User: The target is Group-specific protein from Bacillus coahuilensis.

Target sequence: MKNETELALHVKAIASDILELILNEEKQYDESQMRNSLEYMTRCVRDLVNVYVDTIEDHEEHLKHTVSKAKVSLNILSLPTHSFSRKME

Starting nanobody, numbered sequentially: EVQLAESGGGLVEPGGSLRLSCAASGRALSNFEMGWGRQAPGKQRELVATIYIMGSTLYVDSVKGRFTISRDNAKNTVYLQMNSLKPEDTAVYYCNAMIYYSPDSYIESWGQGTQVTVSS

Folding the sequences together gives this model.
């Protein structure tokens, strides 16, 4: 498996975990958690499109940053909210 | 801070099996992305198996179908079941725990490793 493909599969695995979390009707998320997680995953989608359409030179480095954003998105939904500090102003 | 301690390594014949364990202390593993890396002599460490918080897993091609990562949050332990072992699996195996708080801010811990040697 090429390194690029391997990194993309990590994003898929993380997205699968996010999907499992958001489909659990017993879990509650505040608006900030949902908005921040959506922002990170939306940026991941844009990153993946850039790789797919081949508009960037270093796919591996690009995808490493994509994986990092996906991991943050998952953690925003799964970890205690005091673990994250995102200044709104 | 999480501390990780690997065990279960040893000498095994080709085709054999081993189960590695990674016991964590200091923090609950349920909040961590966990993984197993390995480093063969003269080579860079490579992450070979990953398990995410809700249980999704990923493996590198060289071990896919032979290795299985799992976690037991009640025992605060992660496992690597290694089947159909080959000489090229010979390496020091390290447990990995990671949490990303932002794209540039994360906590990562590695254990001290356990030796796996596959030889006749």
């Amino acid at each position: 498996m090429k390194n690029e493909t391997e990194l993309a599969l990590h994003v898929k695995a993380i997205a699968s975990d996010i999907l499992e979390l958001i489909l659990n009707e017993e879990k509650q998320y505040d608006e900030s958690q949902m908005r921040n997680s959506l922002e990170y995953m939306t940026r991941c989608v844009r990153d993946l499109v850039n790789v797919y359409v081949d508009t960037i030179e270093d796919h591996e480095e690009h995808l490493k940053h994509t994986v990092s954003k996906a991991k943050v998105s998952l953690n925003i939904l799964s970890l205690p909210t005091h673990s994250f500090s995102r200044k709104m102003e | 801070e999480v501390q990780l301690a690997e065990s279960g390594g040893g000498l095994v014949e080709p085709g054999g099996s081993l189960r590695l364990s990674c016991a964590a202390s200091g923090r609950a593993l349920s909040n961590f992305e966990m993984g197993w890396g390995r480093q063969a002599p003269g080579k860079q460490r490579e992450l070979v198996a990953t398990i995410y918080i809700m249980g999704s897993t990923l493996y590198v091609d060289s071990v896919k179908g032979r290795f299985t990562i799992s976690r037991d949050n009640a025992k605060n332990t992660v496992y690597l079941q290694m089947n159909s072992l080959k000489p090229e699996d010979t390496a020091v195996y390290y447990c990995n725990a990671m949490i990303y708080y932002s794209p540039d801010s994360y906590i990562e811990s590695w254990g001290q490793g356990t030796q796996v040697t596959v030889s006749s």

Advisor: All structures and outcomes here are computational predictions, untested by experiment.

User: What does E33→I do in the nanobody's CDR1?

Advisor: E33 lies against target K71 and forms a salt bridge with it. The calculation favors the mutation, and this candidate becomes the parent. I33 still touches K71 and also reaches target L74, suggesting that a nonpolar group beside leucine and the lysine's carbon chain is worth more than the charge pair.

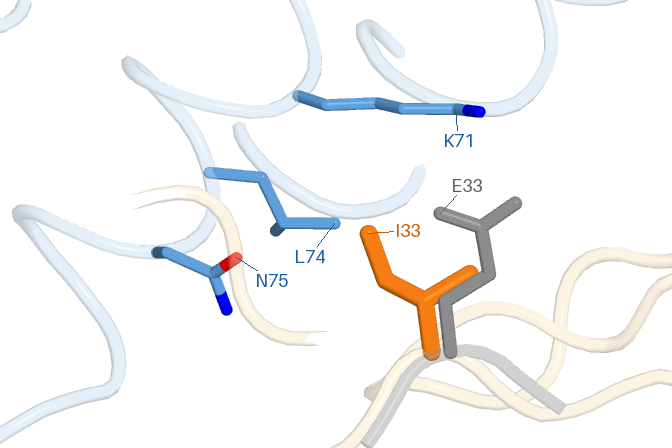
E33→I beside target K71, L74 and N75, with the old side chain gray, the new one orange and target residues blue. Throughout, dashed lines are the polar contacts of just the one model drawn; only those that persist from model to model count as bonds in the text.

User: What about I53→D and M54→L in CDR2, with Y101→I in CDR3?

Advisor: I53 and M54 both hydrogen-bond to target D17 through their backbones. I53 also touches target L74 and S78, M54 covers D17, E20 and L21, and Y101 meets F84. The set is strongly disfavored, with no reliable placement on the target. An aspartate near D17 may be repelled, though no mutation is isolated.

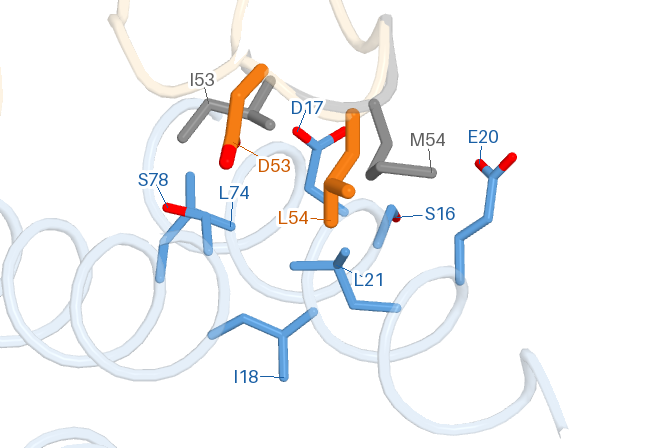
I53→D and M54→L overlaid on the parent's pose, near target D17, E20, L21 and L74.

User: And M54→G with S56→G?

Advisor: Alongside M54's contacts, binder S56 touches target A13 and hydrogen-bonds to its backbone and to D17. The calculation heavily disfavors the pair and finds no convincing arrangement. Two more glycines flanking binder G55 could make the loop too flexible.

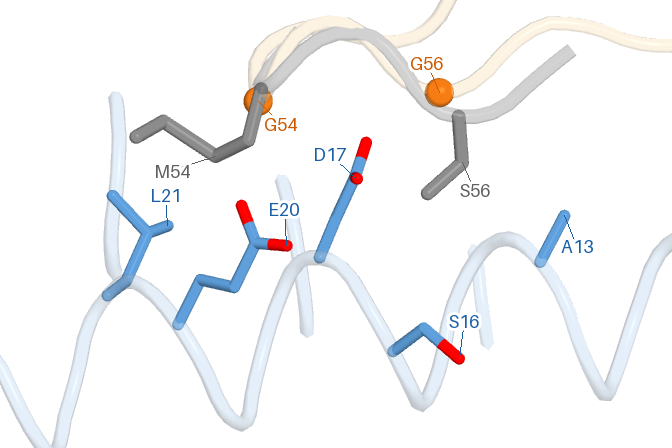
M54→G and S56→G near target A13, D17, E20 and L21.

User: How does N31→S with Y101→L fare?

Advisor: N31, in CDR1, touches target L79 and makes a backbone hydrogen bond to N75, while Y101 rests on target F84. The calculation has no real preference, so the parent stays. S31 keeps both contacts and adds a hydrogen bond to the backbone of target S78, while L101 only grazes target V72. Either both positions are tolerant or the effects cancel.

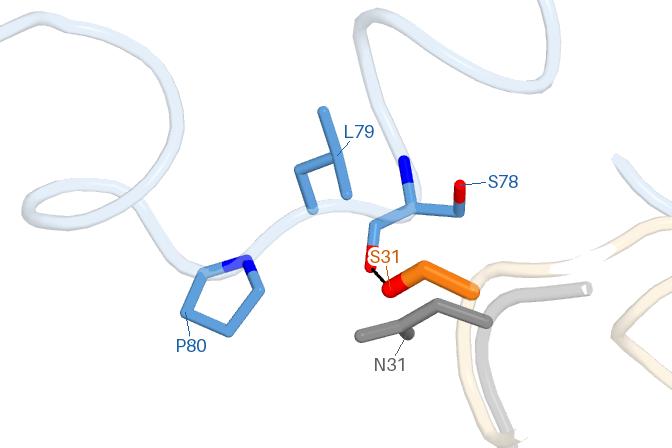
N31→S beside target S78, L79 and P80.

User: Suppose we combine I33→Y, I99→Q and S102→M.

Advisor: I33 contacts target K71 and L74, I99 in CDR3 contacts L79, and S102 just brushes V72. This candidate is strongly disfavored, and its position on the target is uncertain. Tyrosine might crowd position 33, or glutamine might suit the neighboring leucine poorly, but the effects cannot be separated.

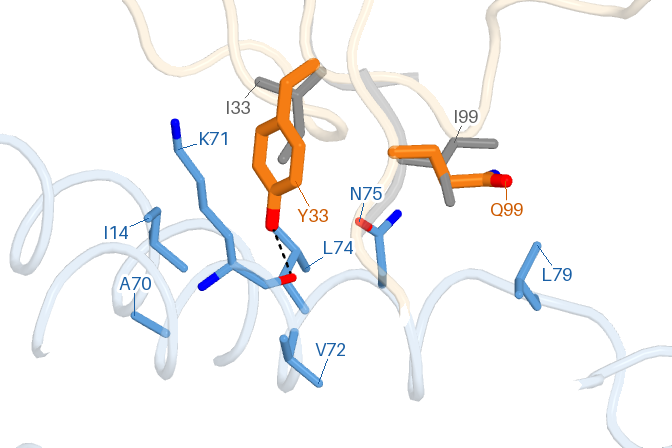
I33→Y and I99→Q near target K71, L74, N75 and L79.

User: What happens with S56→T, Y100→L and Y101→N?

Advisor: S56 bonds to target A13 and D17, and Y101 touches F84. Y100 spreads across target S68, K71 and V72, with a backbone hydrogen bond to N75. The calculation comes down firmly against the trio, which yields no dependable pose. Losing both aromatic rings may remove too much CDR3 packing.

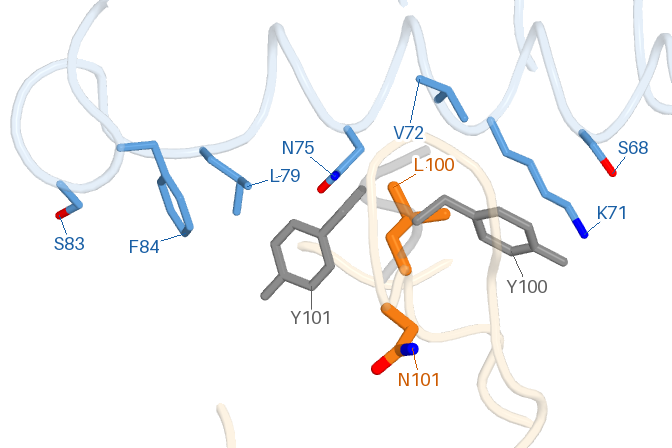
Y100→L and Y101→N near target S68, K71, V72, N75 and F84.

User: How about L58→V and I99→L?

Advisor: L58, in CDR2, sits against target L9 and H10, and I99 against L79. The pair is favored and carried forward as the parent. V58 keeps both neighbors, and L99 reaches target N75 as well as L79, although binder I33 loses target L74. Differently shaped nonpolar side chains may fit better, but neither mutation can take the credit alone.

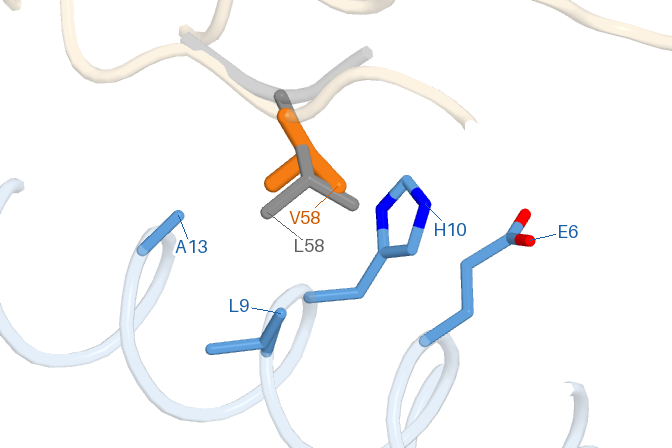
L58→V beside target E6, L9, H10 and A13.

User: What do I53→K and S56→Y bring?

Advisor: I53 lies on target L74 and S78, S56 bonds to A13, and both bond to D17. The calculation disfavors this candidate by a wide margin. K53 keeps its contacts and adds a hydrogen bond to target S78, while Y56 trades serine's bonds for one to E20. Binder N31 loses its bond to target N75. Charge beside L74 or bulk at 56 may be costly, though the contacts do not clearly explain so large a drop.

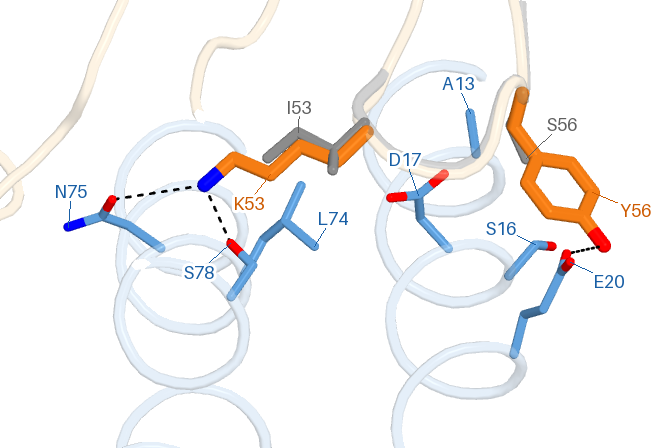
I53→K and S56→Y near target A13, D17, E20, L74 and S78.

User: And Y100→I alone?

Advisor: Y100 covers target S68, K71 and V72, and its backbone bonds to N75. Isoleucine is disfavored here. It keeps that bond and touches target K71, V72 and N75, but no longer reaches S68. The broad ring probably covers this helical surface better than a short branched chain.

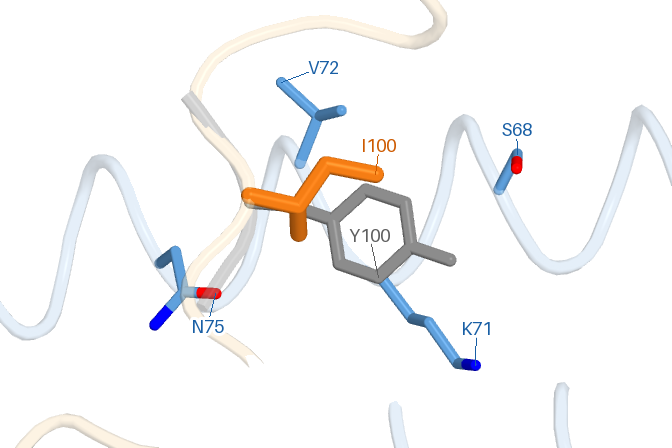
Y100→I beside target S68, K71, V72 and N75.

User: What about Y52→T with S56→I?

Advisor: Y52, in CDR2, hydrogen-bonds to target H10 and touches A13, I14, K71 and L74, while S56 bonds to A13 and D17. These mutations are heavily disfavored together. T52 touches target A13 and bonds to D17 but gives up the other partners, and I56 meets A13 and S16 without hydrogen bonds. Losing a ring that spans two helical stretches is a plausible cause, though it is not isolated.

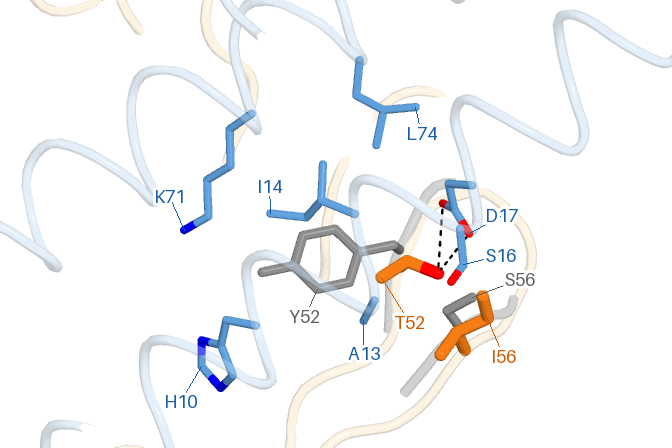
Y52→T and S56→I near target H10, A13, I14, D17 and L74.

User: How do M54→A, Y101→F and S102→G compare with the parent?

Advisor: M54 contacts target D17, E20 and L21, Y101 contacts F84 and R86, and S102 skims V72. The calculation rates the candidate about level, and the parent is kept. A54 retains the same partners, F101 meets target F84 and K87, and G102 still skims V72. The side-chain atoms removed seem to contribute little.

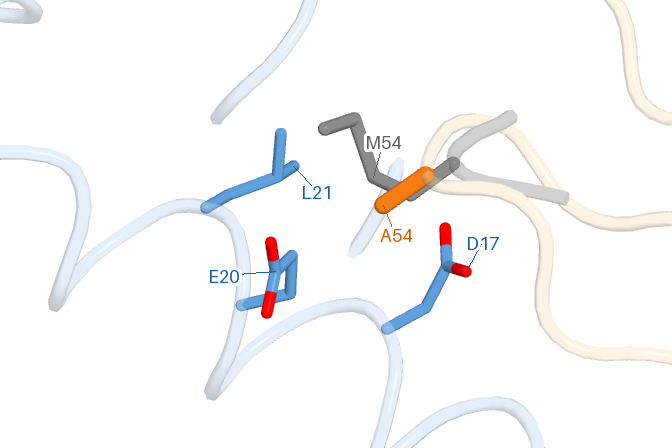
M54→A beside target D17, E20 and L21.

User: And M54→A by itself?

Advisor: M54 has those same three neighbors, with a backbone bond to target D17. Neither residue is favored over the other, so methionine stays. A54 preserves all of this, and binder G55 gains a backbone bond to D17. Position 54 appears to work mainly through its backbone and the base of its side chain.

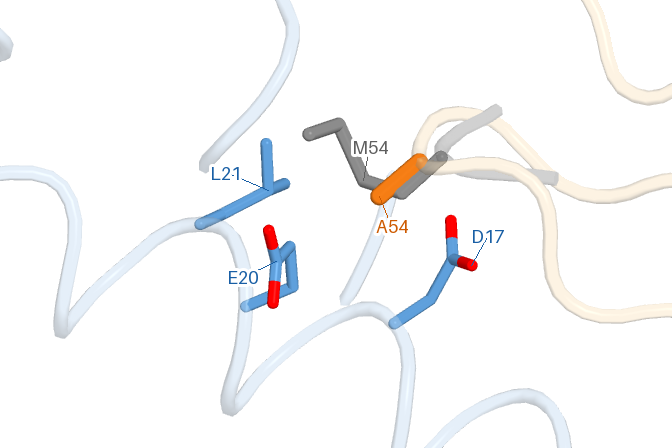
The single mutation M54→A near target D17, E20 and L21.

User: What comes of Y52→H, Y101→W and S102→F?

Advisor: Y52 links target H10, A13 and I14 with K71 and L74. Y101 touches target F84 and R86, and S102 hardly meets V72. The combination is strongly disfavored, leaving no trustworthy model of the complex. Histidine may be too short and polar to replace tyrosine, or the larger CDR3 residues may not fit.

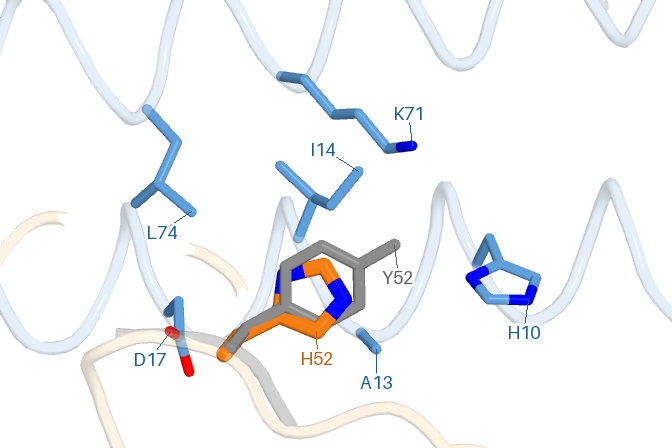
Y52→H overlaid on the parent's pose, near target H10, I14, K71 and L74.

User: What about S56→I, M98→Q and L99→Y?

Advisor: S56 bonds to target A13 and D17, M98 in CDR3 has no stable target contact, and L99 touches N75 and L79. The calculation favors this candidate, making it the parent. I56 lies along target A13, S16 and D17 with a backbone bond to D17, Q98 hydrogen-bonds to K71, and Y99 touches N75 alone. Binder G55 also bonds to D17.

The new packing and the polar partner for K71 may both help, but their shares are unknown. S56→I also appeared with Y52→T, so this result strengthens the suspicion that losing tyrosine hurt that candidate.

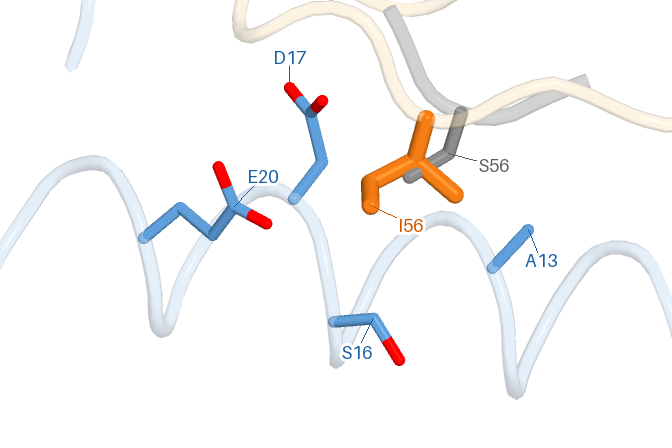
S56→I beside target A13, S16, D17 and E20.

User: How does Y52→I with P103→R turn out?

Advisor: Y52 bonds to target H10 and touches A13, I14, D17 and L74. P103, in CDR3, nestles against target Y40, K69 and V72. The pair is sharply disfavored, with no credible docking. Isoleucine cannot supply tyrosine's hydrogen bond, and arginine puts a positive charge near K69, so either could be responsible.

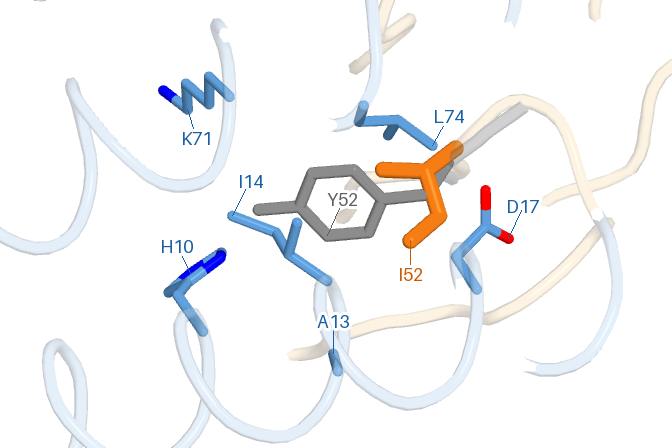
Y52→I overlaid on the parent's pose, near target H10, A13, I14, D17 and L74.

User: And T50→S?

Advisor: T50, in CDR2, rests against target H10. The calculation is essentially indifferent, and threonine is retained. S50 makes only marginal contact with H10, suggesting that the methyl group adds little.

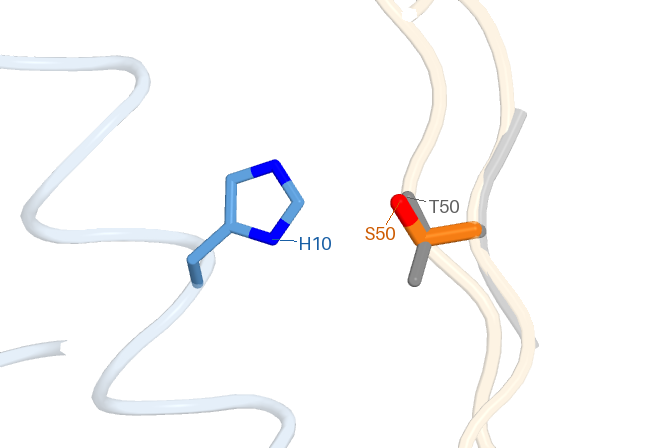
T50→S beside target H10.

User: What do I53→N, G55→R and P103→G do?

Advisor: I53 touches target L74 and S78, both I53 and G55 bond to D17 through their backbones, and P103 meets Y40, K69 and V72. The calculation strongly disfavors the set. The D17 bonds survive, and N53 still touches L74 and bonds to S78, but G103 only grazes target Y40, S68 and V72. Binder N31 also loses its bond to target N75. Losing proline's packing and rigidity may matter, as may either CDR2 mutation.

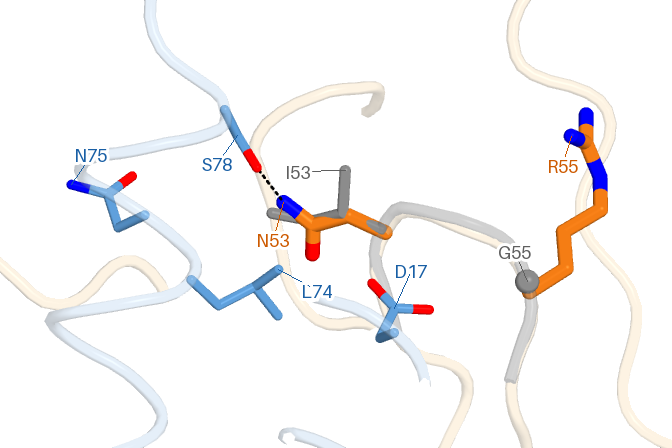
I53→N and G55→R near target D17, L74, N75 and S78.

User: Which design comes out best, and what does this target want?

Advisor: The best carries E33→I, S56→I, L58→V, M98→Q and I99→Y, the last by way of leucine. It is strongly favored over the start, with a confidently predicted interface.

Final sequence: EVQLAESGGGLVEPGGSLRLSCAASGRALSNFIMGWGRQAPGKQRELVATIYIMGITVYVDSVKGRFTISRDNAKNTVYLQMNSLKPEDTAVYYCNAQYYYSPDSYIESWGQGTQVTVSS

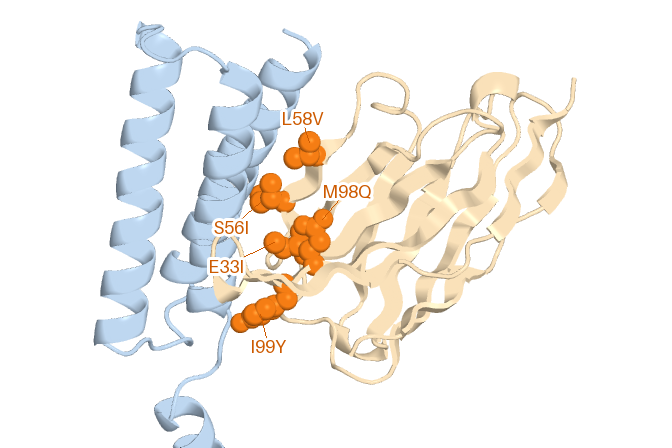
The final complex, with the target pale blue, the binder pale orange and side chains that differ from the start as orange spheres.

The predictions favor a binder whose CDR2 backbone, from 53 to 56, hydrogen-bonds to target D17, and whose Y52 bonds to target H10 while covering A13, I14 and L74. Single mutations support isoleucine over glutamate at 33, beside target K71 and L74, and tyrosine over isoleucine at 100, across S68, K71 and V72. Binder I56, V58, Q98 and Y99 are favored only as parts of combinations, adding nonpolar packing and a neutral hydrogen-bond partner for K71. Position 50 tolerates serine, 54 tolerates alanine, and 31 and 101 appear to allow some variation.

The predictions argue against replacing Y52 or P103, making position 53 polar or charged, and putting glycine at both 54 and 56, although each warning rests on candidates with several mutations. Overall, they favor well-fitted nonpolar and aromatic side chains around the backbone hydrogen bonds to target D17 and N75.